User: The target is a DUF559 domain-containing protein from Pseudomonadota: MPLTTNARDLRKNQTDAERLLWQHLRNRQLCGQKFRRQFPIDSFIVDFVCLEVKLIVELDGGQHAKQIEYDEKRTEQLQKRGFKVIRFWNNDVLQNNAGVLESIRQEILNKG

The starting binder is a nanobody: EVQLVESGGGLVQAGGSLRLSCVASGINVRDYALAWYRQPPGNERDWVATIYEEFIDYADSVKGRFTVSRDNAKNTLYLQMNSLEPEDTATYYCWDFDSEIWGQGTLVTVSS

Co-folded model of the target and the binder:
Amino acid sequence: MPLTTNARDLRKNQTDAERLLWQHLRNRQLCGQKFRRQFPIDSFIVDFVCLEVKLIVELDGGQHAKQIEYDEKRTEQLQKRGFKVIRFWNNDVLQNNAGVLESIRQEILNKG
Amino acid sequence: EVQLVESGGGLVQAGGSLRLSCVASGINVRDYALAWYRQPPGNERDWVATIYEEFIDYADSVKGRFTVSRDNAKNTLYLQMNSLEPEDTATYYCWDFDSEIWGQGTLVTVSS
């Protein structure tokens, strides 16, 4: 009996993970830093960015494993603009939200 | 209450120039992450340019032709558009990433 996650379920998890993380990043809730969502940089749309410390947070689903080369090129271009890119799996955001937030907090403190 | 009011659109021949303005109230253009977007007829809104402090960024399709700037005293964001092409025909919108507010838009038509 194969269990296959369809594209609709993966998109729903992506949306849920983005919404959950945004609820904790908005309004300067994390280290007093201003995060913005769905922010374009070099024609890439990043999930979340803190421009003050040049930190980008990206959320990934499992079905994007074949896009490793694209993700590496994207990361290199963003790094040339001075950004650090950190990535979390959607399931980690949903199942270990506190751990994800602590990782983001540590990155903010390291850059500050 | 945040309000963004765009102006300066019109009909222009290919190769021509226009300067768009976005007058802001309820925010200041000095401290906020602001952007220009455009919506070609029958299409989705596309990102054009972003400005936040010293961070300035452009979509590949407009690099070298468009320049975003601001006048803090007039609380106004500008988009200088040079070397216009028919593909630049769109309604142009101002966007505030912090309040997530759109302006009403200003129509630019570039004739061949």
């Amino acid at each position: 009996m194969p269990l296959t996650t369809n594209a609709r379920d993966l998109r729903k998890n992506q949306t849920d993970a983005e919404r959950l993380l945004w609820q904790h990043l908005r309004n300067r809730q994390l280290c007093g830093q201003k995060f913005r969502r769905q922010f374009p940089i070099d024609s890439f749309i990043v999930d979340f960015v803190c421009l003050e410390v040049k930190l980008i947070v990206e959320l990934d689903g499992g079905q994007h494993a074949k896009q490793i080369e694209y993700d590496e090129k994207r990361t290199e271009q963003l790094q040339k603009r001075g950004f650090k890119v950190i990535r979390f799996w959607n399931n980690d955001v949903l199942q270990n939200n506190a751990g994800v937030l602590e990782s983001i907090r540590q990155e903010i403190l390291n850059k500050g | 209450e945040v309000q963004l009011v765009e102006s300066g659109g019109g009909l222009v021949q290919a190769g021509g120039s226009l300067r768009l303005s976005c007058v802001a109230s309820g925010i200041n253009v000095r401290d906020y992450a602001l952007a220009w977007y455009r919506q070609p007829p029958g299409n989705e809104r596309d990102w054009v340019a972003t400005i936040y402090e010293e961070f300035i960024d452009y979509a590949d399709s407009v690099k070298g032709r468009f320049t975003v700037s601001r006048d803090n005293a007039k609380n106004t964001l500008y988009l200088q558009m040079n070397s216009l092409e028919p593909e630049d025909t769109a309604t142009y919108y101002c966007w505030d990433f912090d309040s997530e507010i759109w302006g009403q838009g200003t129509l630019v038509t570039v004739s061949s």

Where do they meet?

Reply: The site centers on the target's strand residues Arg36 to Ile41. Its Phe39, Pro40 and Ile41, with Leu51 and Phe83, offer nonpolar surface, while Lys34, Arg36, Arg37, Asp42, Glu52 and Arg81 supply charges. Numbering is sequential along each chain, not by an antibody scheme. All structures and mutation effects here are computed predictions, not measurements.

User: The first step mutates binder Asp98 to Ser. What happens?

Reply: Asp98, in CDR3, rests against target Lys34 and forms a salt bridge with Arg36. The variant is predicted to bind far more weakly than the start. It has no reliable placement on the target, plausibly because neutral serine cannot replace the charge pairing. The start remains the working design, the best so far, on which the next step builds.

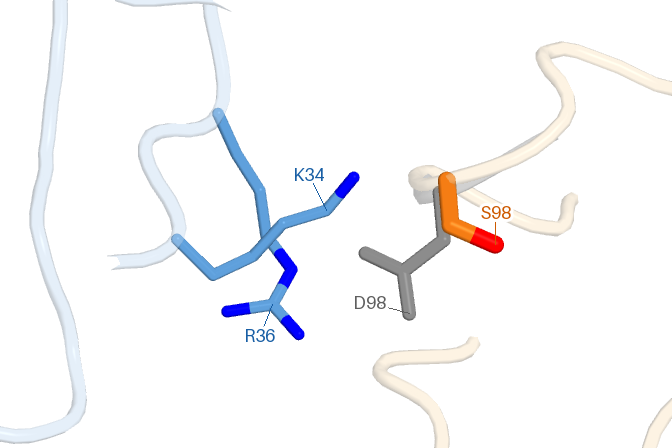
Binder Asp98 to Ser, with the old side chain gray, the new one orange, and target Lys34 and Arg36 blue. Each close-up shows one of several predicted models, with close polar atoms joined by dashes; the discussion ignores those that don't recur across predictions.

User: What about Tyr52 to Trp in CDR2?

Reply: Tyr52 lies against target Leu51. Predicted binding is essentially unchanged, so tyrosine stays. Tryptophan also meets Leu51, while binder Ala33 gains contact with target Phe39 and binder Phe55 loses Phe39 and Ile41. These shifts may offset each other.

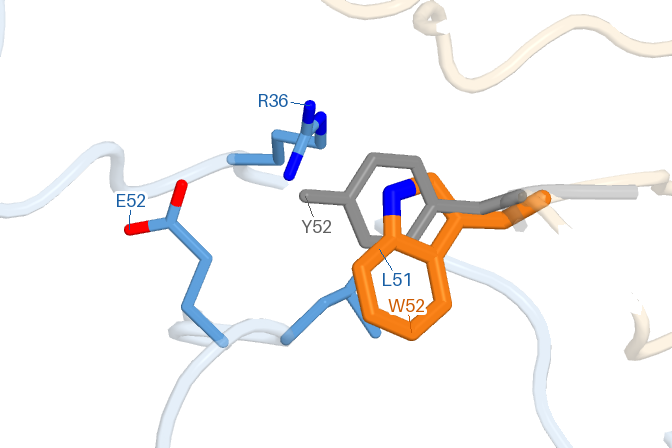
Binder Tyr52 to Trp, with target Arg36, Leu51 and Glu52.

User: And Thr50 to His, in the same loop?

Reply: Thr50 touches target Phe39. Histidine is predicted to impair binding severely and is dropped. No dependable complex emerges; the ring may be too bulky for the space beside Phe39.

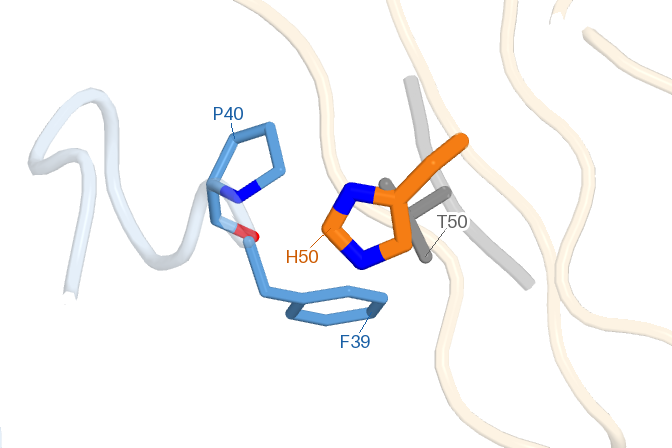
Binder Thr50 to His, with target Phe39 and Pro40.

User: How does Ala33 to Val in CDR1 fare?

Reply: Ala33 sits against target Arg36. This variant is predicted to bind more weakly, so alanine stays. Its position on the target is uncertain, but a branched side chain could crowd a spot where a methyl group fits.

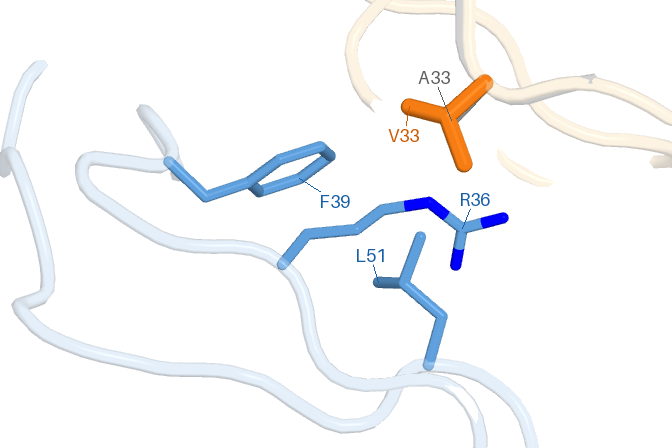
Binder Ala33 to Val, with target Arg36, Phe39 and Leu51.

User: What if one step combines binder Phe55 to Val, Phe97 to Trp and Asp98 to Trp?

Reply: Phe55, in CDR2, contacts target Phe39, Ile41 and Phe83. In CDR3, Phe97 covers target Arg36, Phe39 and Pro40, and Asp98 meets Lys34 and Arg36. Together the mutations are predicted to impair binding greatly, and none is kept. The binder finds no convincing orientation. Lost packing, added bulk and the missing charge could each contribute.

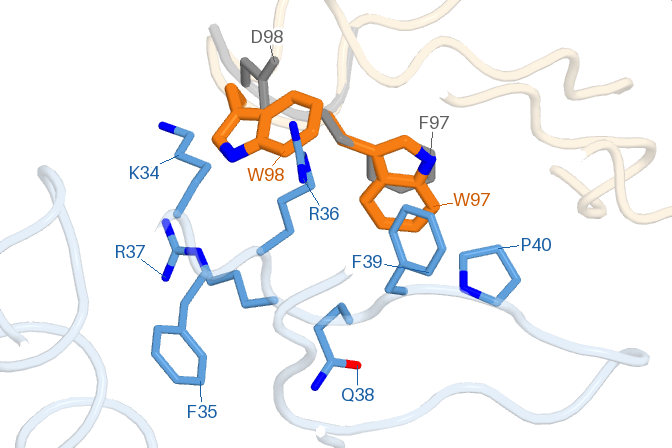
Binder Phe97 to Trp and Asp98 to Trp, with target Lys34 through Pro40.

User: And binder Phe55 to Tyr alone?

Reply: Phe55 lies on the patch of target Phe39, Ile41 and Phe83. With tyrosine, the nanobody is predicted to bind much more weakly, so the working design stands. The new contacts cannot be assigned, though burying a hydroxyl against nonpolar side chains may be costly.

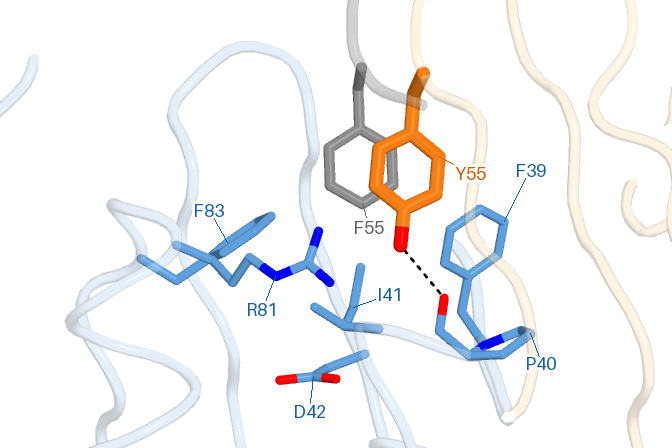
Binder Phe55 to Tyr, with target residues including Phe39, Ile41 and Phe83.

User: What does Glu53 to Arg do in CDR2?

Reply: Glu53 has no consistent partner on the target. Arginine is predicted to improve binding and joins the working design. It forms a salt bridge with target Glu52, and binder Phe55 now also reaches target Leu51. Reversing the charge likely turns an unhelpful acidic neighbor into a partner.

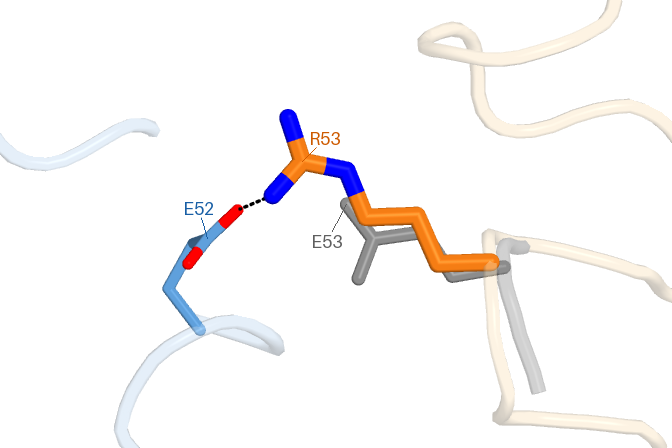
Binder Glu53 to Arg, with target Glu52.

User: How about binder Phe55 to Met?

Reply: Phe55 now touches target Phe39, Ile41, Leu51 and Phe83. The methionine variant is predicted to bind more tightly and becomes the working design. Met55 keeps only Phe39 and Leu51. Binder Ala33 gains target Phe39, while binder Asp57 loses a hydrogen bond to the backbone of target Asp42. These contacts do not clearly explain the gain; a flexible, nonpolar chain may settle more easily than a rigid ring.

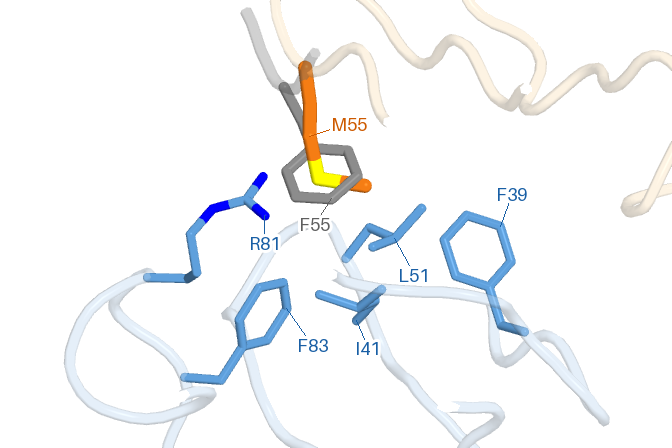
Binder Phe55 to Met, with target Phe39, Ile41, Leu51, Arg81 and Phe83.

User: What happens with binder Thr50 to Glu?

Reply: Thr50 still adjoins target Phe39. Glutamate is predicted to impair binding sharply and is set aside. No trustworthy arrangement results. A charge may be poorly tolerated there, and both glutamate and histidine are larger than threonine, suggesting limited room.

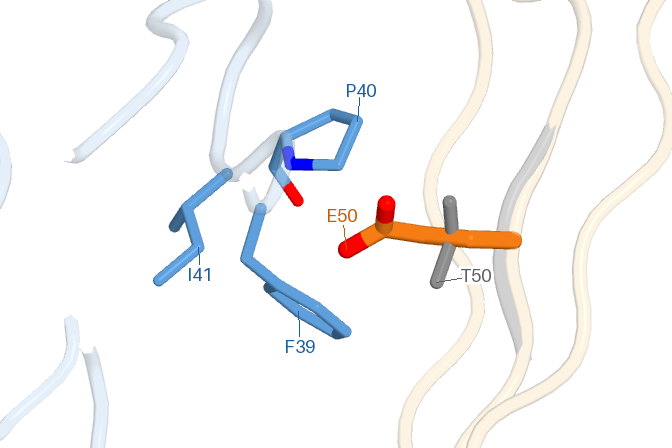
Binder Thr50 to Glu, with target Phe39, Pro40 and Ile41.

User: And binder Asp31 to Trp, Tyr52 to Leu and Asp57 to Thr together?

Reply: Asp31, in CDR1, grazes target Arg36. In CDR2, Tyr52 meets target Leu51, and Asp57 forms a salt bridge with target Arg81 while lying near the like-charged Asp42. The combination is predicted to bind far more weakly and is not carried forward. Its bound geometry is unresolved. Losing the Arg81 pairing may matter, but no mutation can be singled out.

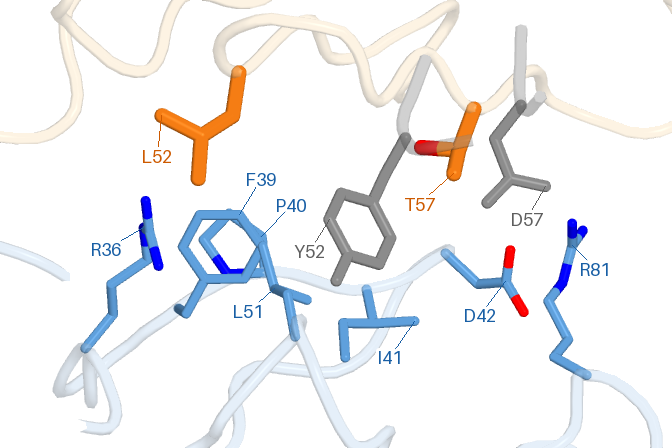
Binder Asp57 to Thr and Tyr52 to Leu, with target residues including Asp42, Leu51 and Arg81.

User: What about Glu54 to Thr in CDR2?

Reply: Glu54 makes no lasting contact with the target. The mutation is predicted to impair binding heavily, so glutamate stays. The variant cannot be placed reliably, and contacts offer no explanation. Perhaps the lost charge or threonine's branching alters the loop's shape.

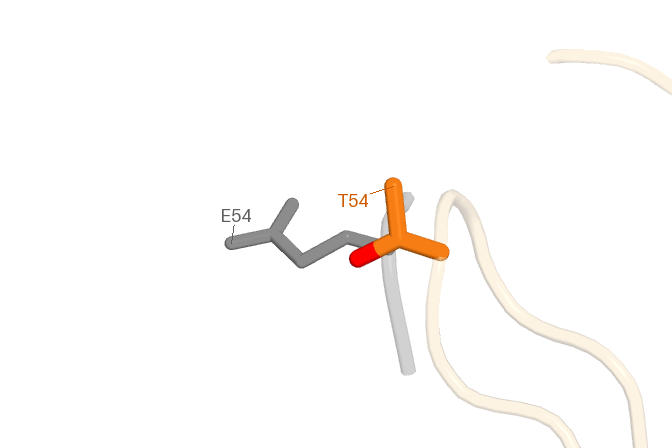
Close-up of binder Glu54 to Thr.

User: The next step combines binder Tyr32 to Asn, Glu54 to Asp and Ser99 to Asn. How does it compare?

Reply: These lie in CDR1, CDR2 and CDR3 respectively, and none steadily touches the target. The variant is predicted to bind more tightly, and all three enter the working design. The new residues make no stable contacts either. An indirect effect on the loops is possible, and the credit belongs to the set.

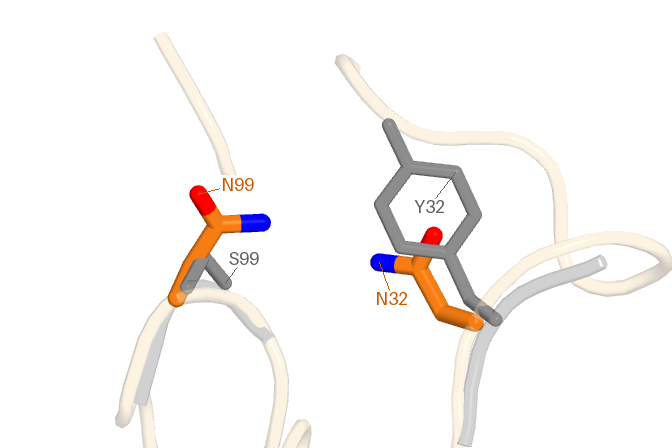
Close-up of binder Tyr32 to Asn and Ser99 to Asn.

User: And Ala59 to Asn in CDR2?

Reply: Ala59 only brushes target Ser43. Predicted binding stays about level, and alanine is retained. Asparagine meets Ser43 just as lightly, which suggests a peripheral position.

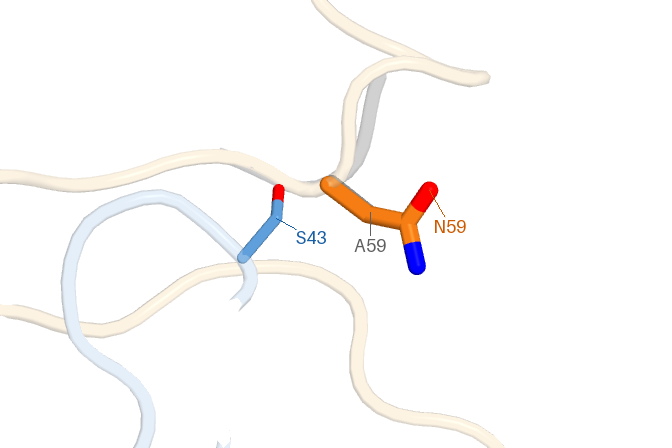
Binder Ala59 to Asn, with target Ser43.

User: What does Asn32 to Arg do in CDR1?

Reply: Asn32 has no regular target contact. Arginine is predicted to impair binding, so asparagine stays. Arg32 finds no steady partner either, although the backbone of binder Tyr58, along with binder Asp60, gains hydrogen bonding to target Ser43. Those additions leave the decline unexplained.

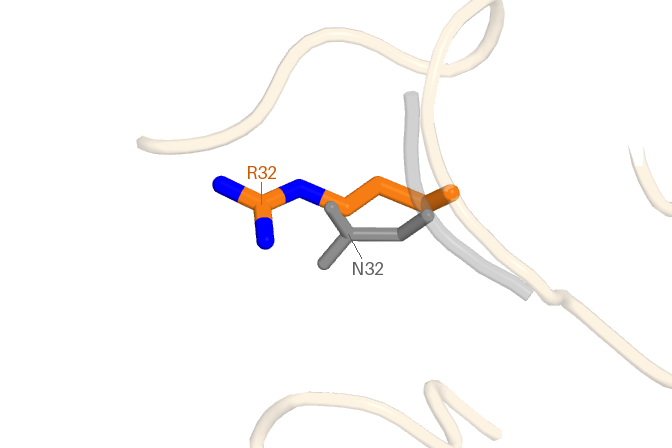
Close-up of binder Asn32 to Arg.

User: How does Glu100 to Asp in CDR3 fare?

Reply: Glu100 lies along target Arg37 and forms a salt bridge with it. The variant is predicted to bind much more weakly and is dropped. Asp100 merely skims target Trp22 and Arg37, without the bridge. The charge is the same, so the shorter chain probably lacks the reach.

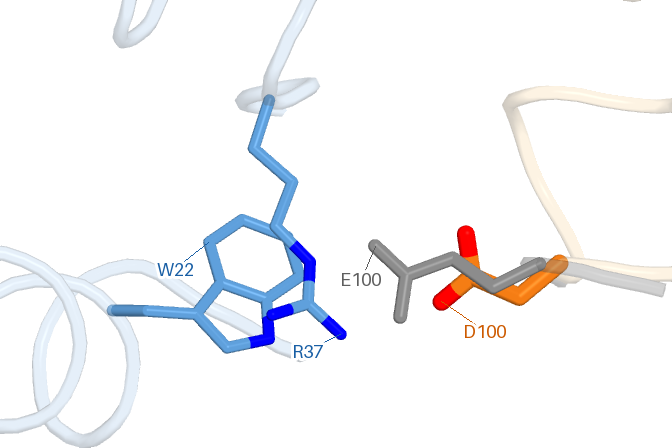
Binder Glu100 to Asp, with target Trp22 and Arg37.

User: And Phe97 to Leu, in the same loop?

Reply: Phe97 spans target Arg36, Phe39 and Pro40. Leucine is predicted to impair binding greatly, so phenylalanine stays. Leu97 keeps Phe39 and Pro40 but loses Arg36, while binder Asp57 regains its hydrogen bond to the backbone of target Asp42. A broad aromatic face likely covers the arginine in a way leucine cannot.

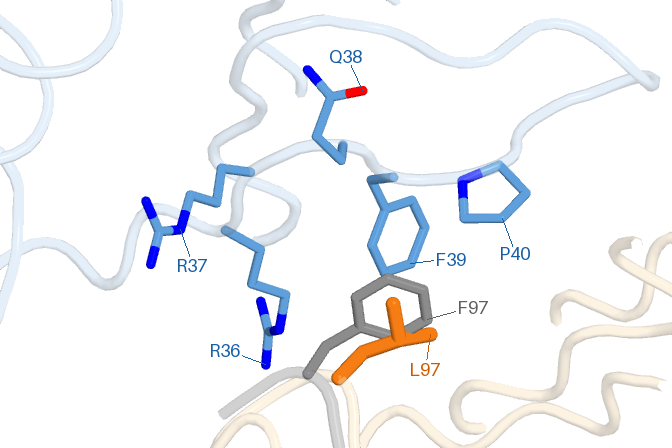
Binder Phe97 to Leu, with target Arg36 through Pro40.

User: Which variant ranks highest overall?

Reply: The working design carrying Tyr32 to Asn, Glu53 to Arg, Glu54 to Asp, Phe55 to Met and Ser99 to Asn. It is predicted to bind far more tightly than the start, with a confidently modelled interface.

Its sequence is: EVQLVESGGGLVQAGGSLRLSCVASGINVRDNALAWYRQPPGNERDWVATIYRDMIDYADSVKGRFTVSRDNAKNTLYLQMNSLEPEDTATYYCWDFDNEIWGQGTLVTVSS

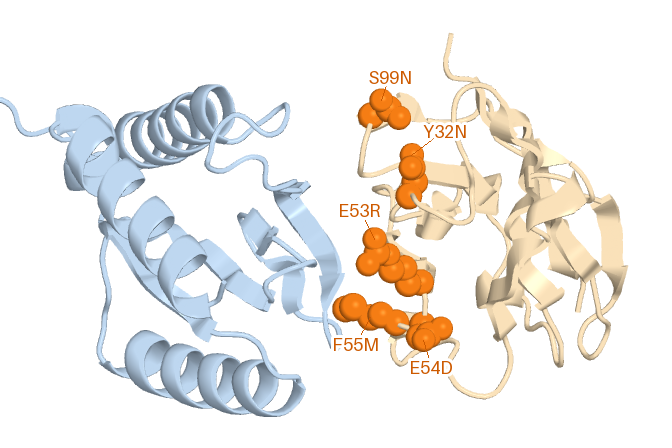
The final complex, with the target pale blue, the binder pale orange and side chains that differ from the start as orange spheres.

User: What does this target want from a binder?

Reply: The predictions favor close packing around target Phe39, supplied by the binder's small Ala33 and Thr50, flexible nonpolar Met55 and aromatic Phe97. Binder Tyr52 covers target Leu51 and hydrogen bonds to Glu52, and tryptophan does about as well in the starting design. Framework Trp47 meets target Pro40 and Ser43, though no step tests it.

They also favor complementary charges with enough reach: binder Asp98 with target Arg36, binder Glu100 with target Arg37, and binder Arg53 with target Glu52. Binder Asp57 pairs with target Arg81, but is never varied alone. The binder's Asn32, Asp54 and Asn99 are favored as a group, without steady target contacts.

On the binder, the predictions argue against larger residues at 33 and 50, tyrosine at 55, leucine at 97, removing the charge at 98 and shortening the acid at 100. Arginine at 32 and threonine at 54 are also disfavored, so even loop positions that make no direct contact need care.